A protein surface built largely from loops poses an awkward chemical problem. Its exposed backbone and polar side chains are already well served by water, so a binder must replace the hydrogen bonds it displaces while also covering the scattered nonpolar groups. The site considered here, on a lysozyme from Flavobacteriaceae, is of this kind, with glycine-rich loops running between helices and short strands. Everything said below about structures and binding comes from computational prediction rather than measurement.

The target sequence is: MYQHLVFGQNVARVAPKTLKTSAKGIAFIKEWEGFVENAYNDALGYCTIGYGHLIAKNKCEDITLPSEFKGGISKVKADALFLKRLPNFEKAVQRDITVPLYQYEFDALVSLLFNTGSNFLNVGGAGKGETKIKKYINAGHYAKGADEMRDVTNGGLEGLVKRRLSEIKLFKTNVYDASH

The starting design, a minibinder of 69 residues, is: QPLSPEERELRRMRRRMRRLYHEARERGEFPDDEDNEYEIHRFFRRELGPEYTKYFAFLPGGRLRFRPV

In silico complex, binder last:
Amino acid sequence: MYQHLVFGQNVARVAPKTLKTSAKGIAFIKEWEGFVENAYNDALGYCTIGYGHLIAKNKCEDITLPSEFKGGISKVKADALFLKRLPNFEKAVQRDITVPLYQYEFDALVSLLFNTGSNFLNVGGAGKGETKIKKYINAGHYAKGADEMRDVTNGGLEGLVKRRLSEIKLFKTNVYDASH
Amino acid sequence: QPLSPEERELRRMRRRMRRLYHEARERGEFPDDEDNEYEIHRFFRRELGPEYTKYFAFLPGGRLRFRPV
């Protein structure tokens, strides 16, 4: 009985502007993004490496690959590049969520926006307008808002379904499970 | 060595998709200045239909790349 009270009572929701992504949140997002050691051409023909770091908007074979990426990027360098991008998504959550959050709720939303774009909560992809995710969370309906992530799967693409369910689980239960 | 029909289709699709994507960005069809994985998936499904995944390989975390030739 007392264990469920302890889980809620020792950690308070706080203003999102006071939060940054936790170490567990960073590991969770990196696991979903995936590490690629050697430069590759993404679906747009853009030379890419690491945790989705954009080297150039050209094919890898059409550029002189920077020396730091020749022979593969280290995890340390890939981590540094990932951390440089992270604030864009942290600021987006801080801007768009006007109610207090737990650390793990903040981390889940950063993970979502890292995949969907920093303006996603306002436009629902391609200008569809404010998401129900944002609307319900800002109305204090946290669980209902989290459940709306289920629809952000591009017609049920398996990888996105798994990621959304993992992010919902994190938001609702403080469980950082990015296994897949 | 001549390209297989699949390899020719993949190369044609690469050129078409890059052109269509850049045109859509120029028209302001994307909410962010940065490319993001969800919007790329959404764009490709819209342009190629639900079977769009047959033209791509998936990397860890569901990231898309053109299928190798």
């Amino acid at each position: 009985m007392y264990q469920h009270l302890v889980f809620g009572q020792n950690v308070a929701r706080v203003a999102p502007k006071t939060l940054k992504t936790s170490a567990k949140g960073i590991a969770f997002i990196k696991e979903w993004e995936g590490f690629v050691e050697n430069a590759y051409n993404d679906a747009l023909g853009y030379c890419t490496i690491g945790y989705g770091h954009l080297i150039a908007k050209n094919k890898c074979e059409d550029i002189t690959l920077p020396s730091e990426f020749k022979g593969g990027i280290s995890k340390v360098k890939a981590d540094a590049l990932f951390l440089k991008r992270l604030p864009n998504f942290e600021k987006a959550v801080q801007r768009d969520i006007t109610v207090p959050l737990y650390q793990y709720e903040f981390d889940a939303l950063v993970s979502l926006l890292f995949n969907t774009g920093s303006n996603f909560l306002n436009v629902g992809g391609a200008g569809k307008g404010e998401t129900k995710i944002k609307k319900y969370i800002n109305a204090g309906h946290y669980a209902k808002g989290a459940d709306e992530m289920r629809d952000v799967t591009n017609g049920g693409l398996e990888g996105l379904v798994k990621r959304r369910l993992s992010e919902i689980k994190l938001f609702k239960t403080n469980v950082y499970d990015a296994s897949h | 060595q001549p390209l297989s029909p699949e390899e020719r289709e993949l190369r044609r699709m690469r050129r078409r998709m890059r052109r269509l994507y850049h045109e859509a960005r120029e028209r302001g069809e994307f909410p962010d200045d940065e490319d993001n994985e969800y919007e790329i998936h959404r764009f490709f499904r819209r342009e190629l239909g639900p079977e769009y995944t047959k033209y791509f390989a998936f990397l860890p975390g569901g990231r898309l790349r053109f299928r190798p030739v």

The binder has two helices and two short strands joined by loops. Its first helix lies along the target's Leu44 to Tyr46, its second meets the target near Thr116 and Asn154, and its strands lie beside the target's Tyr40 and Ala43. Each trial makes one or more swaps in the binder and is compared with the working design, the best obtained up to that point.

The first trial changes Leu10 to Ala, Ala24 to Gly and Glu37 to Arg, and is predicted to diminish binding greatly. No reliable complex emerges. Of these positions, only Glu37 in the second helix has a steady contact beforehand, a main-chain hydrogen bond with the target's Asn115. The charge reversal may be responsible, but the other swaps could weaken the first helix, where glycine is especially unfavorable.

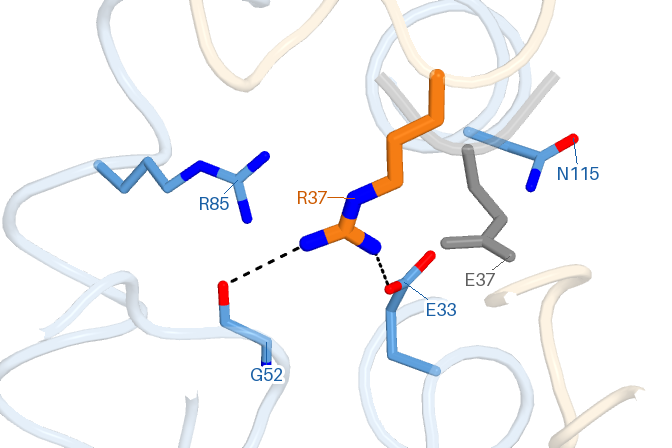
Glu37 to Arg near the target's Glu33, Arg85 and Asn115, with the old side chain gray, the new one orange and target residues blue. Throughout, dashed lines are the polar contacts of just the one model drawn; a bond that most other predictions lack is treated as absent in the text.

With Glu39 to Asp, His41 to Lys and Arg63 to Tyr, the binder is far less likely to bind, by the model, which cannot place it with confidence. Glu39 only grazes the target, whereas His41 lies against the target's Asn154 and Leu157. Arg63, on the second strand, forms a salt bridge with the target's Glu33 and a hydrogen bond with its Tyr40. Tyrosine cannot supply that positive charge, which is one plausible cost.

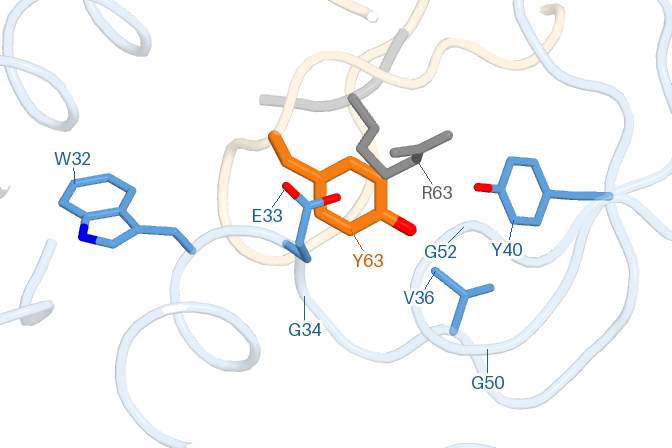
Arg63 to Tyr, overlaid on the earlier pose, near the target's Glu33, Val36 and Tyr40.

Trial 3 combines Asn36 to Asp, Tyr38 to Phe and Leu64 to Phe, and predicted binding falls steeply. The binding mode becomes uncertain. In the working design, Asn36 hydrogen-bonds to the backbone of the target's Thr116, Tyr38 sits among the target's Thr116, Phe120, Val152 and Leu160, and Leu64 touches the target's Ala43. Aspartate lacks asparagine's side-chain donor, and phenylalanine at 64 adds bulk, but the effects cannot be separated.

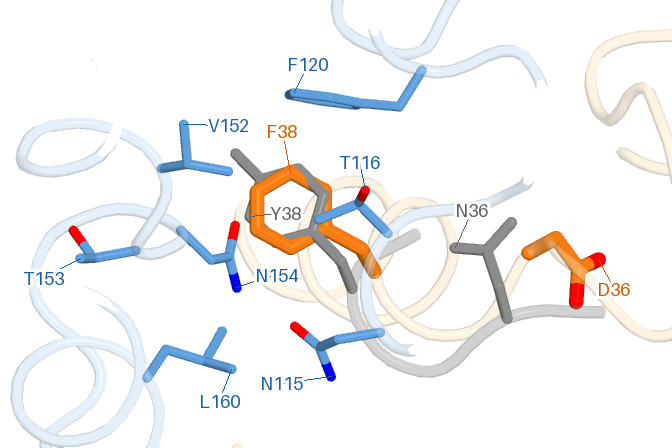
Tyr38 to Phe and Asn36 to Asp, with the target's Thr116, Phe120, Val152 and Leu160.

Trial 4 changes Arg14 to Tyr, Tyr38 to Phe and Phe66 to Gln, and is predicted to boost binding greatly. Arg14, in the first helix, has no steady partner, whereas Tyr14 hydrogen-bonds to the backbone of the target's Asp42 and covers its Ala43 to Gly45. Phe38 stays against the target's Thr116, Val152 and Leu160, with no hydroxyl to bury. Gln66 trades phenylalanine's nonpolar contacts for hydrogen bonds with the target's Asn41, one of them between main chains.

No swap can take sole credit, and Tyr38 to Phe has now appeared with opposite outcomes, so its companions evidently matter. All three swaps enter the working design.

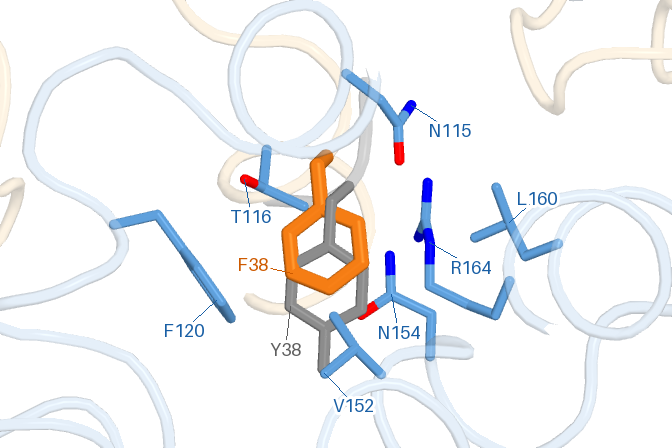
Tyr38 to Phe among the target's Thr116, Val152, Asn154 and Leu160.

On its own, Phe44 to Tyr leaves the binder much less likely to bind, by the model. Phe44 projects from the second helix onto the target's Leu44, and with tyrosine there no dependable pose is found. Since the only addition is a hydroxyl, the likely explanation is that this snug, nonpolar setting offers it too little room or no hydrogen-bond partner.

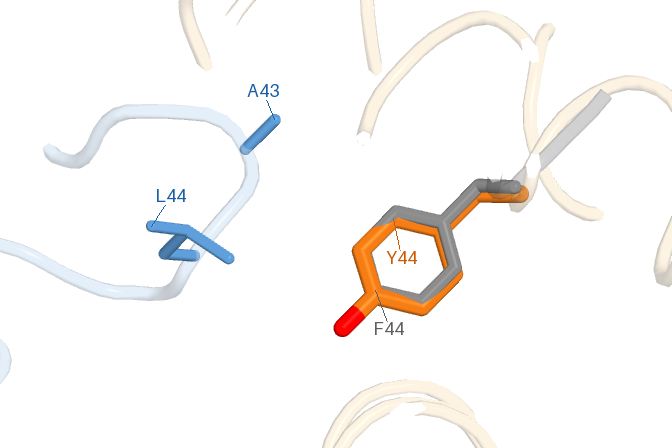
Phe44 to Tyr beside the target's Ala43 and Leu44.

A large predicted loss of binding follows Tyr14 to Asp, Glu34 to His and Phe56 to Asn in trial 6. The complex is no longer well defined. Glu34 scarcely reaches the target, but Tyr14 and the loop residue Phe56 both rest on the stretch around the target's Asp42 and Ala43. Small polar replacements would cover less of it, and Asp14 may also be repelled by that target aspartate.

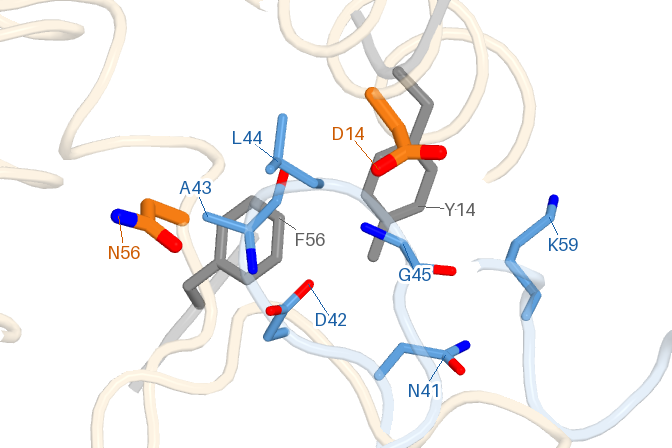
Tyr14 to Asp and Phe56 to Asn, overlaid on the earlier pose, along the target's Asp42 to Gly45.

Trial 7 brings together Phe38 to Tyr, Arg42 to Thr and Arg63 to Tyr, and binding is expected to diminish sharply. No credible arrangement is obtained. Threonine is probably too short to copy the hydrogen bond from Arg42 to the backbone of the target's Gly125, and Tyr63 again forfeits the salt bridge to the target's Glu33. The starting design accommodates Tyr38, so the restored hydroxyl is not an obvious sole cause.

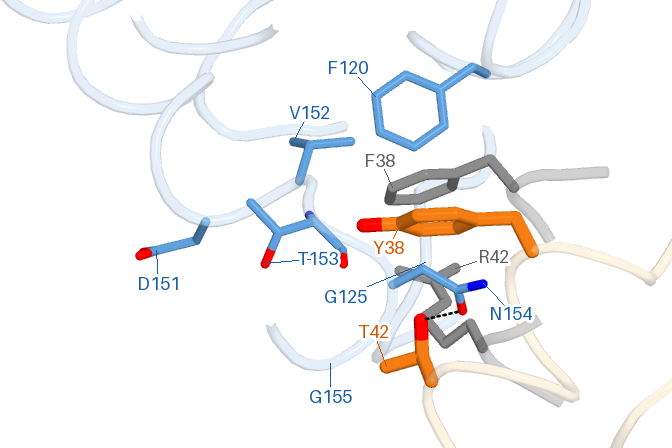
Phe38 to Tyr and Arg42 to Thr, with the target's Phe120, Gly125, Val152 and Asn154.

The single swap Thr53 to Arg makes the binder more likely to bind, by the model. In the loop after the second helix, threonine makes no lasting contact, while arginine reaches the target's Leu157. Its long chain can plausibly cover the leucine and leave the charged tip in water. Elsewhere, the binder's Arg18 gains a hydrogen bond to the backbone of the target's Lys57 and Tyr14 loses contacts, so the benefit may not be wholly local. Arg53 is carried forward.

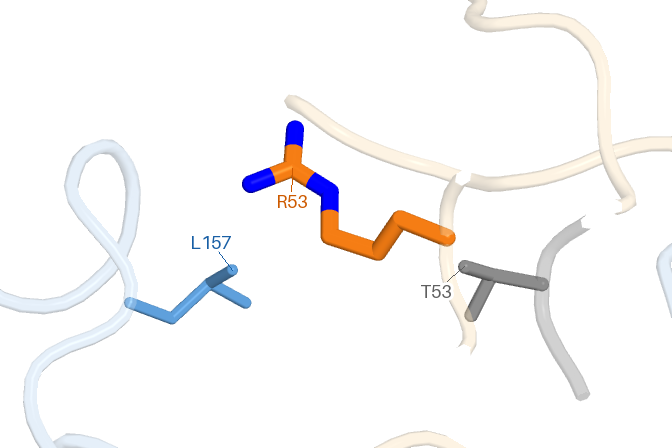
Thr53 to Arg next to the target's Leu157.

Trial 9, with Asp35 to Leu, His41 to Leu and Arg53 to Met, is predicted to diminish binding. Leu35 settles against the target's Tyr46 and Leu54, improving on the faint contacts of aspartate, and Met53 still touches the target's Leu157. Leu41 keeps a main-chain hydrogen bond to the target's Asn154 but loses histidine's contact with Leu157, and the binder's Arg18 releases the target's Lys57. The added nonpolar contact apparently fails to offset these changes.

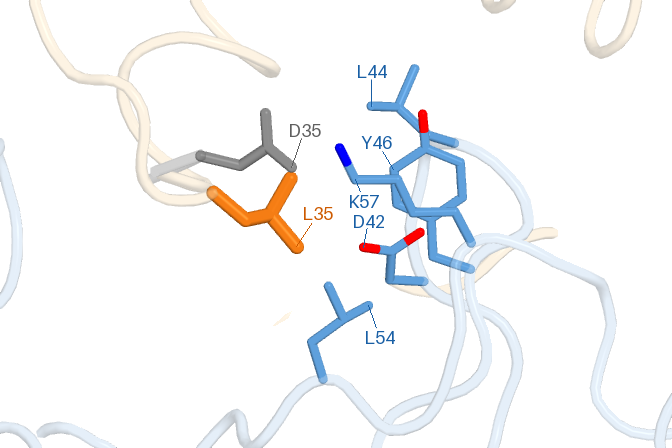
Asp35 to Leu near the target's Tyr46, Leu54 and Lys57.

Swapping Glu34 to Gln, Phe56 to Leu and Gln66 to Asn makes binding far less likely, by the model. Although each swap is conservative, the variant has no convincing placement. Glu34 is peripheral, but Phe56 covers the target's Ala43 and Gln66 hydrogen-bonds to that residue's backbone. Leucine lacks the flat ring and asparagine is a carbon shorter than glutamine, so shape and reach may matter here.

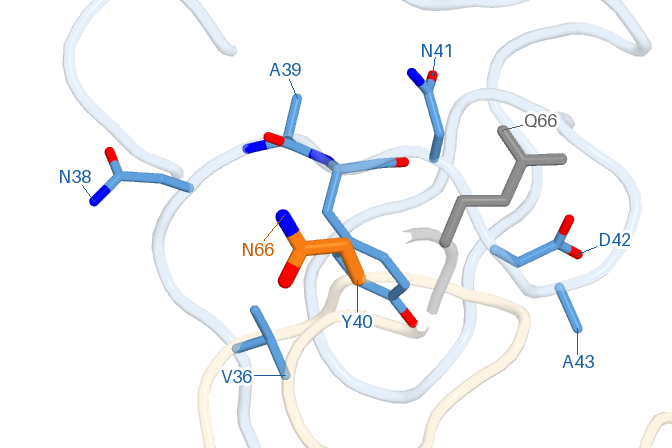
Gln66 to Asn, overlaid on the earlier pose, by the target's Tyr40, Asn41 and Ala43.

In trial 11, Tyr21 to Met, Phe38 to Ile and Arg42 to Asn are predicted to diminish binding severely. Met21 keeps the contact with the target's Leu44 and adds Tyr46, while Asn42 hydrogen-bonds to the backbone of the target's Gly125. Ile38, however, loses phenylalanine's contacts with the target's Val152, Thr153 and Leu160, suggesting that a compact branched side chain underfills this pocket. The binder's Arg18 also loses its hold on the target's Tyr46 and Lys57.

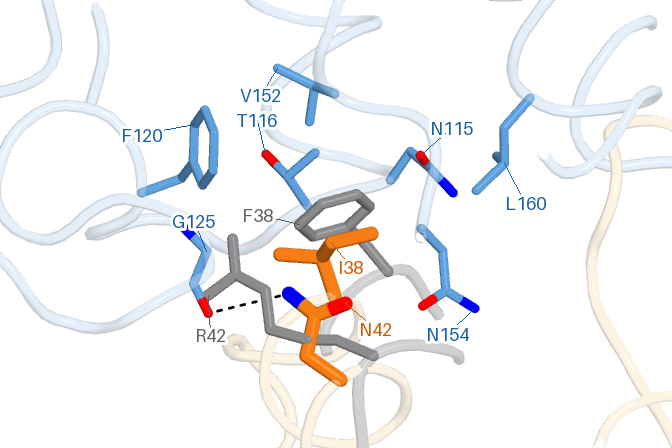
Phe38 to Ile and Arg42 to Asn, with the target's Thr116, Gly125, Val152 and Leu160.

Asp35 to Tyr, Phe44 to Tyr and Tyr52 to Arg together produce a large drop in predicted binding. The model settles on no trustworthy complex. Asp35 makes only glancing contacts beforehand, while Tyr52 hydrogen-bonds to the target's Asn154. Because Phe44 to Tyr, beside the target's Ala43 and Leu44, is damaging by itself in an earlier working design, little can be inferred about its companions.

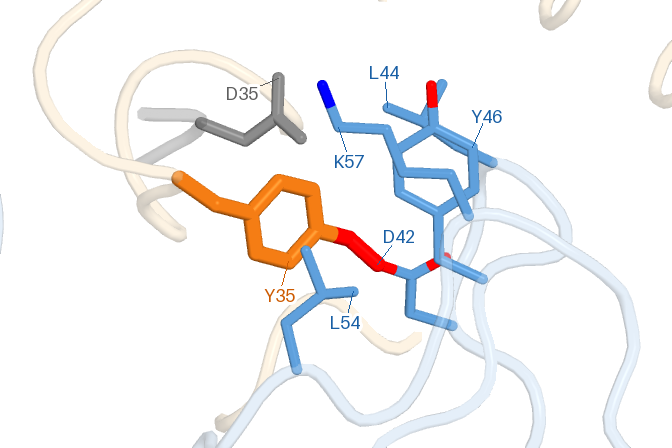
Asp35 to Tyr near the target's Leu44, Tyr46 and Lys57.

Trial 13 makes only the swap Tyr52 to Leu, and the binder is less likely to bind, by the model. Leucine cannot reproduce the hydrogen bond to the target's Asn154 and finds no other steady contact. The binder's Tyr14 regains contacts while Arg18 loses some. A polar group with tyrosine's reach therefore seems useful in this loop.

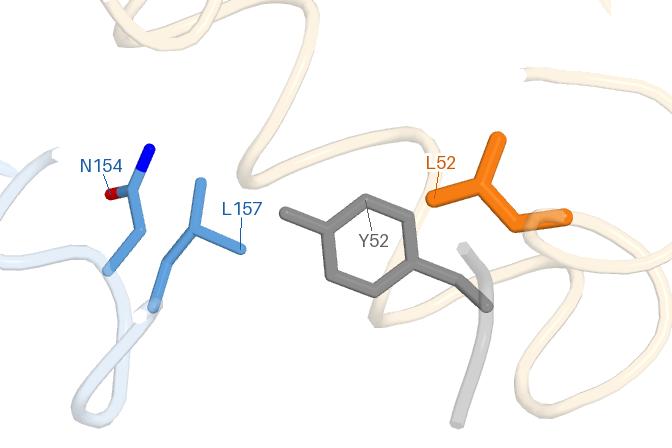
Tyr52 to Leu beside the target's Asn154 and Leu157.

The combination of Glu37 to Lys, Phe38 to Leu and Arg53 to Glu is predicted to diminish binding greatly. The binder shifts on the target. Lys37 brings a positive charge close to the target's Arg85, Leu38 loses the ring's contacts with the target's Phe120, Val152 and Thr153, and Glu53 no longer reaches the target's Leu157. Repulsion and poorer packing could both contribute.

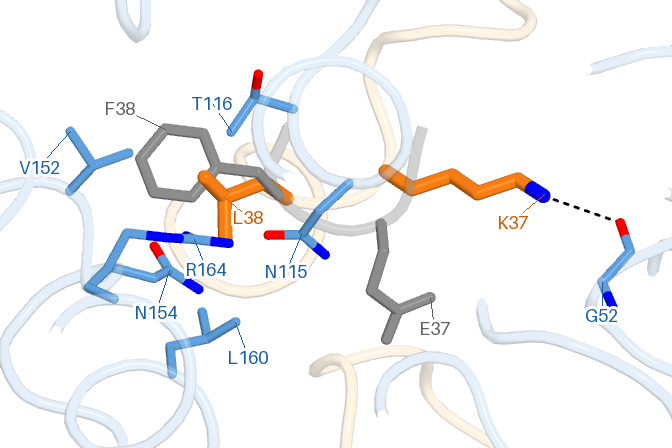
Phe38 to Leu and Glu37 to Lys, with the target's Asn115, Thr116, Val152 and Leu160.

With Asp32 to Ser, Phe38 to Ala and Leu64 to Phe, binding becomes much less likely, by the model. The binder's position is left unresolved. Asp32 lies in the loop between the helices and hydrogen-bonds to the side chain of the target's Ser118 and the backbone of Ser118 and Asn119, a network that serine is unlikely to match. Alanine would largely empty the pocket that Phe38 fills, and Phe64 might disturb the main-chain bond between Leu64 and the target's Ala43.

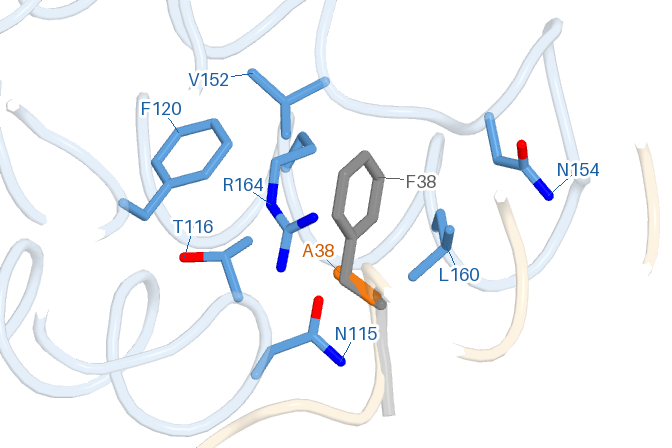
Phe38 to Ala, overlaid on the earlier pose, among the target's Thr116, Phe120, Val152 and Leu160.

Trial 16 changes Pro31 to Ala, Ile40 to Val and Arg65 to Gln, and is predicted to boost binding. Ala31 keeps proline's contact with the target's Val123 and adds Asn119. Val40 still touches the target's Leu44, and Gln65 still lies against the target's Tyr40. The binder's Arg63 gains a hydrogen bond to the backbone of the target's Tyr51, but some packing is lost elsewhere, and the contacts do not clearly explain the gain. All three swaps join the working design.

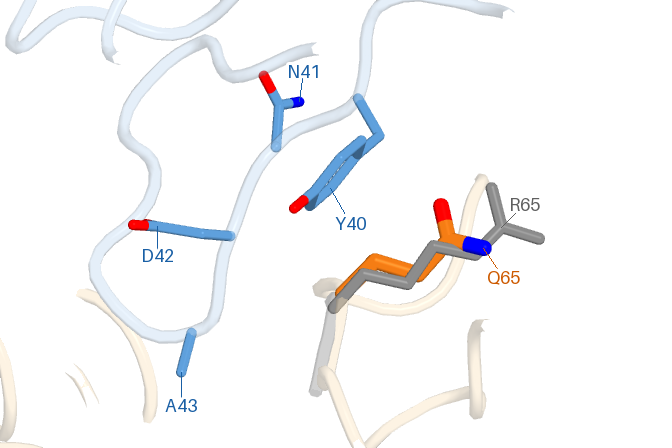
Arg65 to Gln beside the target's Tyr40 to Ala43.

Predicted binding falls heavily with Asp32 to Gln, Asn36 to Lys and Gln66 to Ile. No well-supported pose remains. Glutamine removes the charge that Asp32 presents to the target's Ser118 and Asn119, lysine puts a long cation where Asn36 meets the target's Gly117, and isoleucine has no side-chain amide to offer the backbone of the target's Ala43. Any of these could account for the loss.

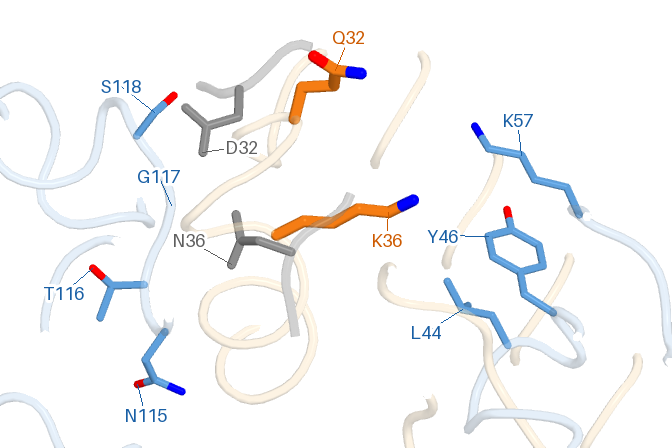
Asp32 to Gln and Asn36 to Lys, overlaid on the earlier pose, near the target's Thr116, Gly117 and Ser118.

The best design overall is that of trial 16, which carries Tyr14, Ala31, Phe38, Val40, Arg53, Gln65 and Gln66. Its interface is modelled with confidence, and it is predicted to bind far better than the starting design.

Its sequence is: QPLSPEERELRRMYRRMRRLYHEARERGEFADDEDNEFEVHRFFRRELGPEYRKYFAFLPGGRLQQRPV

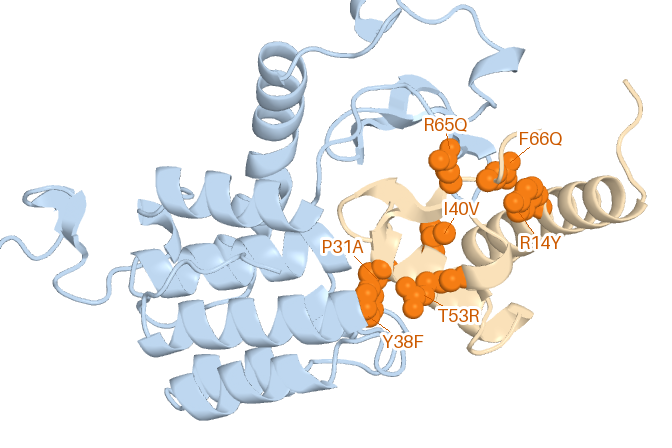
The final complex, with the target pale blue, the binder pale orange and side chains that differ from the start as orange spheres.

For this target, the predictions favor well-fitted nonpolar contacts surrounded by hydrogen bonds, many of them to exposed backbone. The clearest preferences come from single swaps: binder position 44 favors phenylalanine over tyrosine against the target's Ala43 and Leu44, position 52 favors tyrosine over leucine for bonding to the target's Asn154, and position 53 favors the long arginine over threonine beside the target's Leu157.

Combined swaps suggest, less firmly, an aromatic ring at binder position 38 against the target's Thr116, Val152 and Leu160, and another at 56 over its Ala43. They also favor keeping the binder's Asp32 for the target's Ser118 and Asn119, Arg63 for its Glu33, and Gln66 for its Asn41 and Ala43. The binder's Arg18, never varied, bonds to the target backbone at Leu44, Gly45 and Lys57, whereas Tyr14 keeps no steady contact in the final model. The predictions argue against a hydroxyl at binder position 44 and, more tentatively, against smaller aliphatic residues at 38, a positive charge at 37 near the target's Arg85, and replacing polar anchors with side chains that lack their charge or reach.